# Substitutions in a nanobody designed against a cytotoxin

The target is a cytotoxin from Thermodesulfobacteriota.

Target sequence: MKHRFTRRFEKAYARLPEDVKGLFDKKLNQFLQNPWYPSFRTKRIRSTGNVWEARLTKKYRFTFEINQDVIIFRNIGSHDIIDGEKD

Starting nanobody, numbered sequentially along the chain: QVQLQESGGGLVQAGGSLRLSCAASGNTSSINIMGWYRQAPGKERELVASIYRAGIKLYADSVKGRFTISRDNAKNTVYLQMNSLKPEDTAVYYCAAALDSGDYSWGLYESTIDYWGQGTQVTVSS

Co-folded model of the target and the binder:
Amino acid sequence: MKHRFTRRFEKAYARLPEDVKGLFDKKLNQFLQNPWYPSFRTKRIRSTGNVWEARLTKKYRFTFEINQDVIIFRNIGSHDIIDGEKD
Amino acid sequence: QVQLQESGGGLVQAGGSLRLSCAASGNTSSINIMGWYRQAPGKERELVASIYRAGIKLYADSVKGRFTISRDNAKNTVYLQMNSLKPEDTAVYYCAAALDSGDYSWGLYESTIDYWGQGTQVTVSS
Repeated sequence: MKHRFTRRFEKAYARLPEDVKGLFDKKLNQFLQNPWYPSFRTKRIRSTGNVWEARLTKKYRFTFEINQDVIIFRNIGSHDIIDGEKD
Repeated sequence: QVQLQESGGGLVQAGGSLRLSCAASGNTSSINIMGWYRQAPGKERELVASIYRAGIKLYADSVKGRFTISRDNAKNTVYLQMNSLKPEDTAVYYCAAALDSGDYSWGLYESTIDYWGQGTQVTVSS
């Protein structure tokens, strides 16, 4: 699947600890090949139309949507980013 | 307009290392993502690695752990450090760049690439 990053995602990524950035980068190709791979624990965010969350670590999540076979990365950070998607 | 200039290709023995460089010149302020594709004889061109202005990196599975992409945003230059080279890495390596498309930073796909370098040959002998 093709992908793109929002400006919000890029700004949030830039503020992550370096080891978390490295982990996201390490897993990115696997995620693009299969967003549903079990270790990501991908699930839809309730009260959103089409926003999903995926797990990077116990503390860190990222959010995305899929539109016309394109993965759109929306935000990355601690679990509180999930509340930001419910608007 | 943007021009891409590769350097650092050559002949190396298996297990050796090379470092490729790609310098962007011209109207470079809009470049969002740069990276490397490669094409071996008789094969389709494939993504090797890409790096976003924000520092996000993507590697092909075949090179993960052996190749490292890095970027100097002030110089608009990307580097590909290629370690533990194998004969299977023999190919022409092309630098590629894509511009910002407004609200999004697209991945480095052939359909989204705005500029290509001319290519540099890497040959790994056994």

All structures and outcomes described here are computational predictions, and none has been tested by experiment.

## Y109T

The CDR3 substitution Y109T is predicted to impair binding severely. The binder's tyrosine lies against target K2 and H3, hydrogen bonding to the backbone of M1 and H3 and to the H3 side chain. Threonine, apparently too short to reach, makes no lasting contact, and binder S111 also loses its hydrogen bond to target K2. The starting sequence remains the working design.

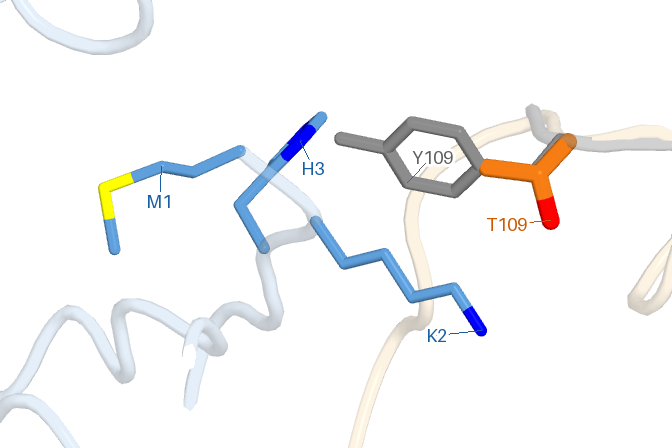
Y109T, with the old side chain in gray, the new one in orange, and target M1, K2 and H3 in blue. In every panel, a dashed line is a polar contact in that particular model; the discussion ignores those that don't recur across predictions.

## Y104K

Y104K, also in CDR3, leaves the ranking essentially unchanged and is not adopted. Tyrosine rests on target strand residues R4, T6 and I72. Lysine still touches R4 and I72, although it brings a positive charge close to the arginine. Its long hydrocarbon stem may stand in for part of the ring.

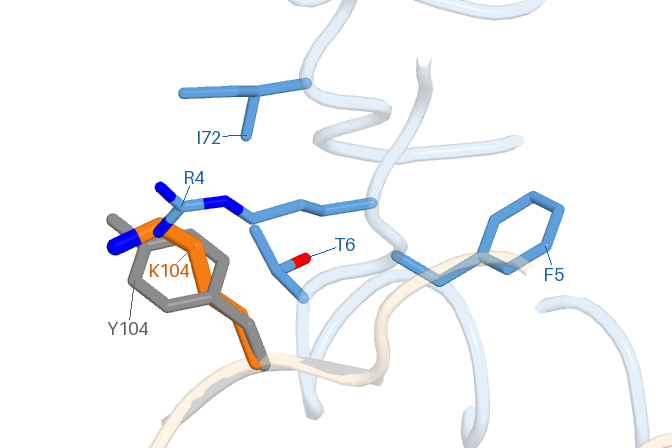
Y104K beside target R4, F5, T6 and I72.

## A54V

In CDR2, A54V is expected to enhance affinity. Both alanine and valine sit against the target's helical E10, and the branched side chain may cover it more fully. Binder I56 loses its contact with target F24, however, so the contacts do not clearly explain the gain. A54V joins the working design.

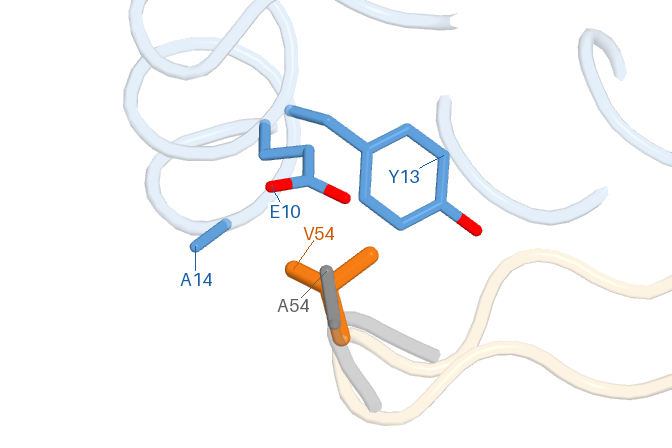
A54V with target E10, Y13 and A14.

## N32L

The CDR1 mutant N32L ranks far lower than the working design. Asparagine and leucine each only graze target E10, which leaves the drop unexplained. The polar amide might support the binder's own loop structure. N32 stays.

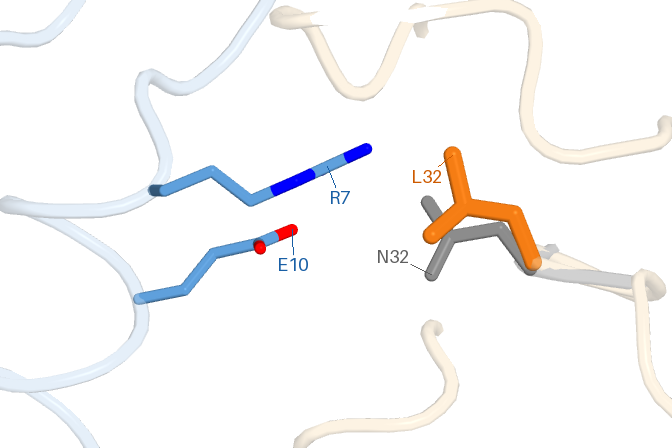
N32L near target R7 and E10.

## Y104F

Removing a CDR3 hydroxyl with Y104F is computed to be neutral. In the working design, the tyrosine contacts target R4, T6 and I72, and its backbone hydrogen bonds to R7. Phenylalanine keeps only the R4 contact. Together with the lysine mutant, this suggests a tolerant position. Tyrosine is retained.

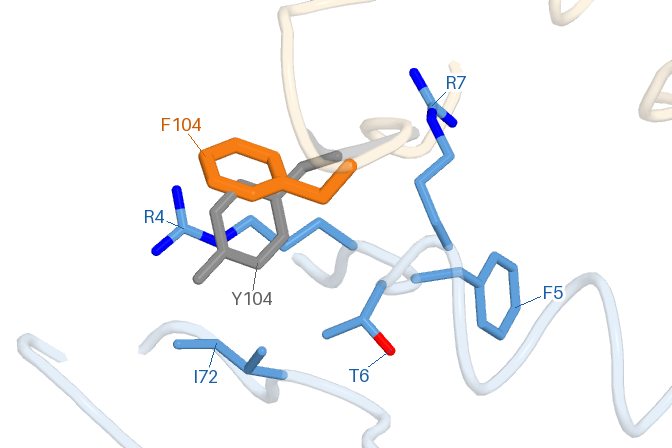
Y104F among target R4, F5, T6, R7 and I72.

## S111Q

S111Q, in CDR3, comes out level in the prediction and is not carried forward. Serine hydrogen bonds to target K2, whereas glutamine merely brushes it. This bond to a flexible lysine probably contributes little.

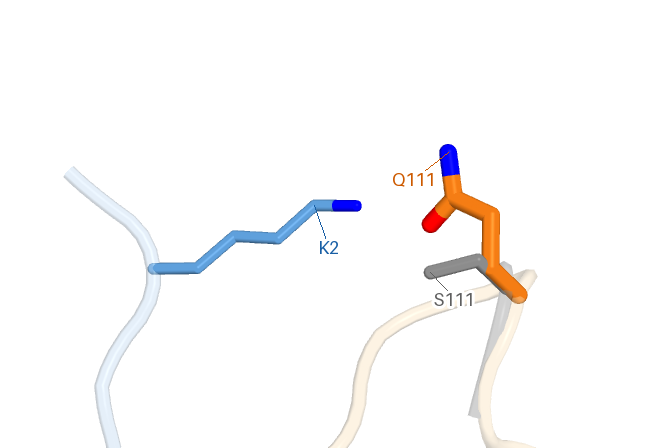
S111Q next to target K2.

## S105A

The CDR3 substitution S105A is expected to reduce affinity. Serine pairs its backbone with that of target F5 and hydrogen bonds to R7 and E10. Alanine preserves the backbone pairing but has no hydroxyl for the two charged helical residues, which probably accounts for the cost. The working design keeps serine.

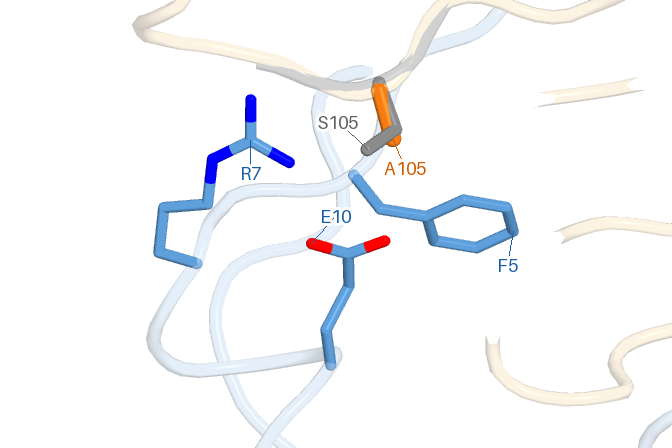
S105A with target F5, R7 and E10.

## K57Y

With K57Y in CDR2, the binder comes out far behind in the prediction. Both residues lie against target D25 and hydrogen bond to it through their backbone, but neighboring binder L58 loses contact with target L32 in the mutant. Removing a positive charge beside an aspartate may be costly, and the ring may also disturb its neighbor. Lysine stays.

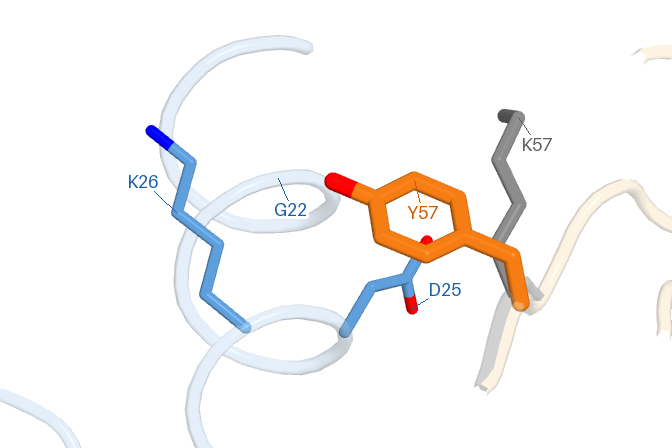
K57Y alongside target G22, D25 and K26.

## L58Y

L58Y, the next position in CDR2, is computed to be strongly unfavorable. Leucine nestles against L28, N29 and L32 of a target helix. Tyrosine keeps these contacts and adds a hydrogen bond to N29, but binder Y109 no longer rests against target H3. The larger ring may shift the interface at a cost the new bond cannot repay, and the substitution is dropped.

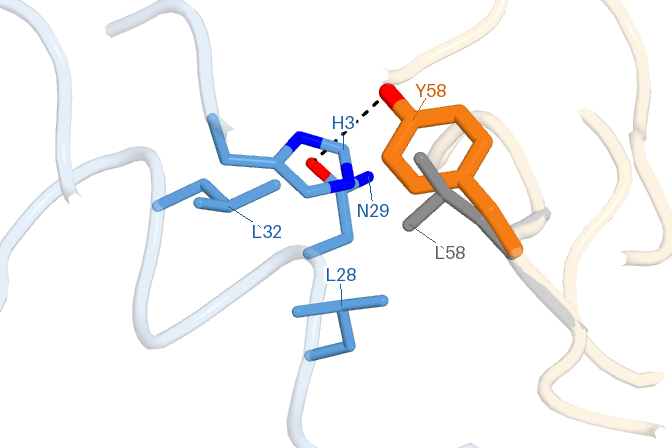
L58Y with target H3, L28, N29 and L32.

## Y109W

The CDR3 mutant Y109W ranks much lower and is set aside. Tryptophan still lies along target K2 and H3, but makes none of tyrosine's hydrogen bonds to M1 and H3. The backbone bond from binder K57 to target D25 disappears too. Aromatic bulk alone seems insufficient without suitably placed polar groups.

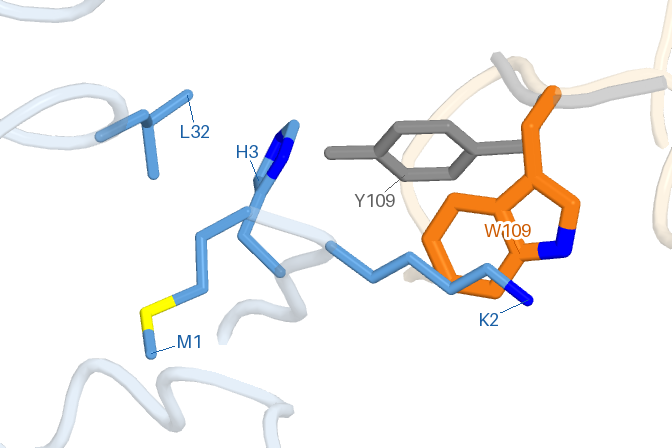
Y109W beside target M1, K2, H3 and L32.

## K57R

Predicted binding is about the same with K57R in CDR2. Arginine keeps the backbone hydrogen bond to target D25, though not lysine's close fit against it. Since tyrosine keeps both and fares much worse, positive charge is the likelier requirement. The working design is unchanged.

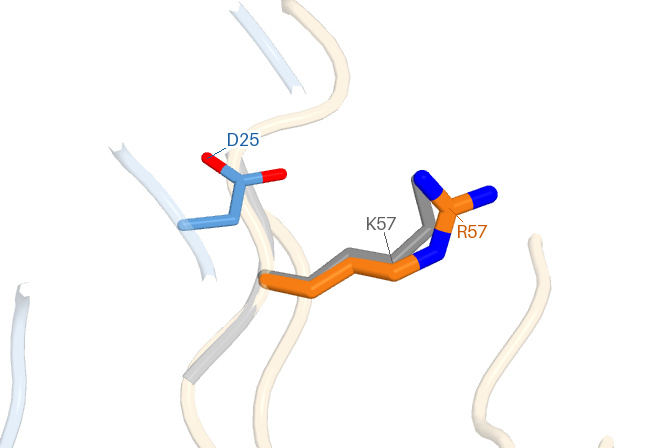
K57R and target D25.

## Y109R

Y109R is expected to reduce affinity sharply. Of the CDR3 tyrosine's contacts with target M1, K2 and H3, arginine retains only the one with K2, and binder S111 loses its hydrogen bond to that lysine. Small, aromatic and charged replacements all forfeit the bonds to M1 and H3, making their loss the likeliest common cause. Y109 stays.

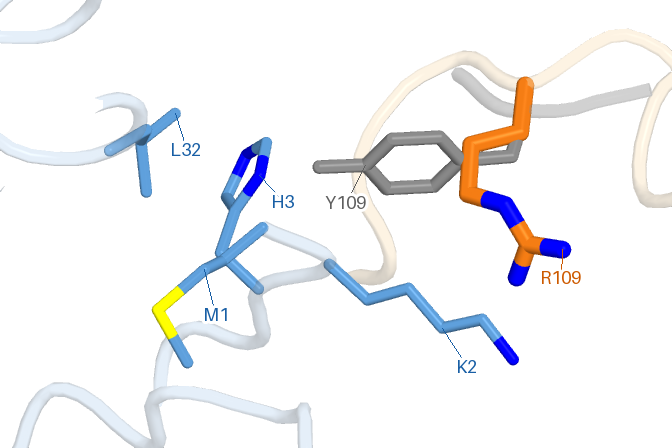
Y109R with target M1, K2, H3 and L32.

## D100G

The CDR3 substitution D100G is predicted to improve binding. Aspartate forms a salt bridge with target R7, while glycine has no persistent target contact. In the mutant, however, the backbone of binder S101 gains a hydrogen bond to R7. Glycine's flexibility may let the loop settle around the arginine well enough to outweigh the lost ion pair. The working design becomes A54V/D100G.

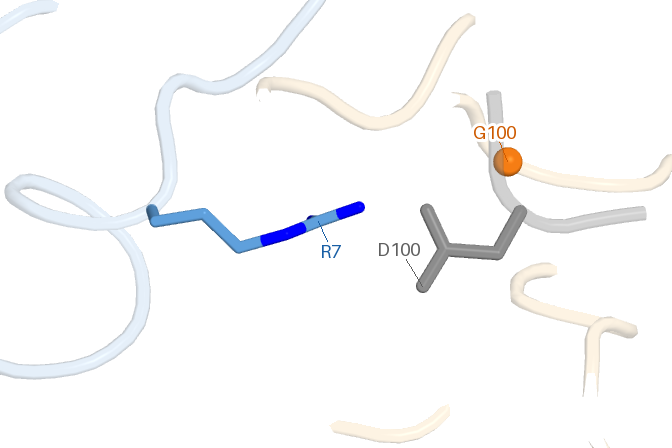
D100G near target R7.

## Y52T

Y52T, in CDR2, comes out ahead in the prediction. Threonine gives up tyrosine's hydrogen bond to target H3 but stays against F5. Meanwhile, the backbone of binder G55 gains a hydrogen bond to target Y13, and binder K57 forms a salt bridge with target D25. The smaller residue plausibly lets CDR2 sit closer to the helices. The working design is now Y52T/A54V/D100G.

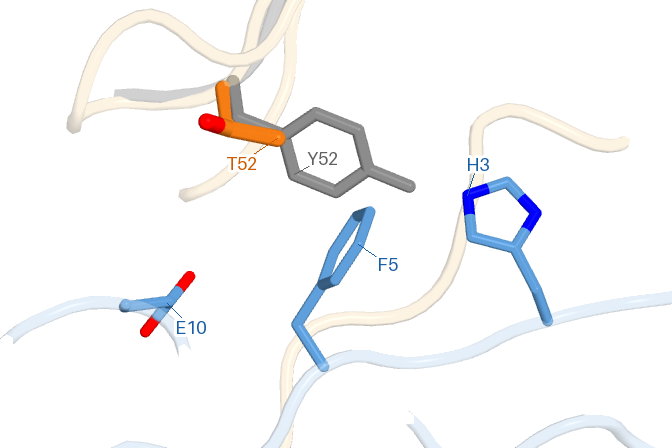
Y52T with target H3, F5 and E10.

## D103W

D103W, in CDR3, is computed to be highly unfavorable. Aspartate only skims target F5, T6 and R7, and tryptophan finds no stable contact. Binder S101 and S105 both lose their hydrogen bonds to target R7, suggesting that removing the aspartate or adding the bulky ring distorts the loop. D103 is retained.

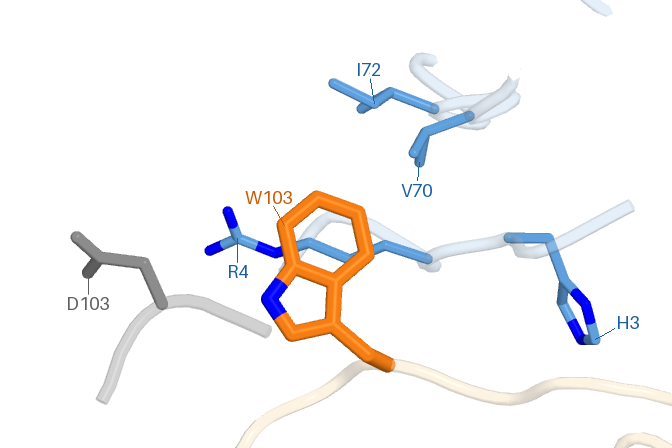
D103W, with the old binder superimposed on the new pose, and target H3, R4, V70 and I72.

## S101R

The CDR3 mutant S101R ranks about level with the working design and is not adopted. The serine's backbone hydrogen bond to target R7 gives way to a glancing contact. That bond therefore seems dispensable, and is unlikely by itself to explain the outcome of either D100G or D103W.

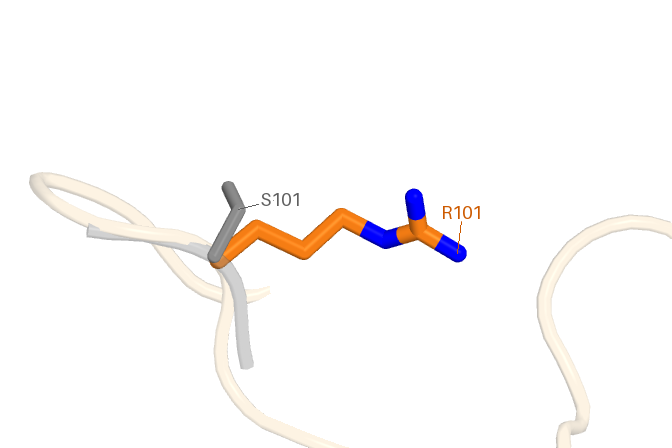
S101R, with no target residue close enough to be drawn.

## Y52T/A54V/D100G

The best design overall carries Y52T/A54V/D100G. It ranks far higher than the starting nanobody, and its interface is predicted with confidence.

Final sequence: QVQLQESGGGLVQAGGSLRLSCAASGNTSSINIMGWYRQAPGKERELVASITRVGIKLYADSVKGRFTISRDNAKNTVYLQMNSLKPEDTAVYYCAAALGSGDYSWGLYESTIDYWGQGTQVTVSS

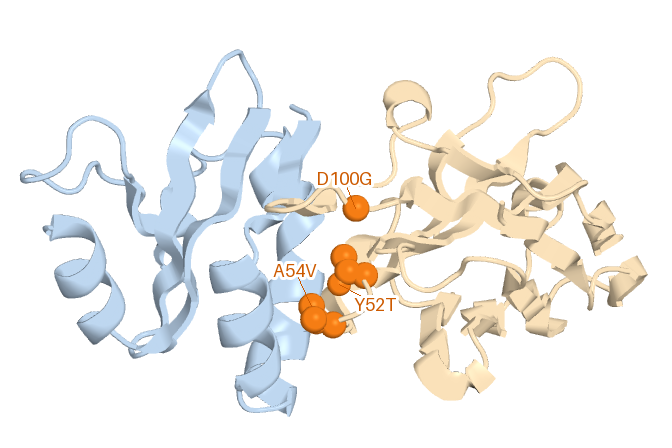
The whole final complex, with the target in pale blue, the binder in pale orange, and the side chains that differ from the start as orange spheres.

## What this target wants from a binder

The predictions favor a CDR3 that runs along the target's N-terminal strand, with binder S105 and G107 pairing backbone to backbone with target F5 and H3. Tyrosine is preferred at binder position 109 for its hydrogen bonds to target M1 and H3, and serine at 105 for those to R7 and E10. Binder W106 covers target R4 and V70, though it is not varied here. Binder positions 101, 104 and 111 tolerate the replacements tried.

Against the target's helices, the predictions favor a positive residue at binder position 57 beside D25, leucine at 58 against L28 and L32, and valine at 54 against E10. Binder I56, also unvaried, meets the target's aromatic F5, F9, Y13 and F24, while framework D61 and K64 add hydrogen bonds. Smaller residues, threonine at 52 and glycine at 100, are preferred even though each sacrifices a direct polar contact.

The substitutions to avoid, by these predictions, are tyrosine at binder position 57 or 58, tryptophan at 103, leucine at 32, alanine at 105, and any that break the hydrogen bonds of Y109. Binder N32 and D103 show that a residue with little target contact is not necessarily free to change.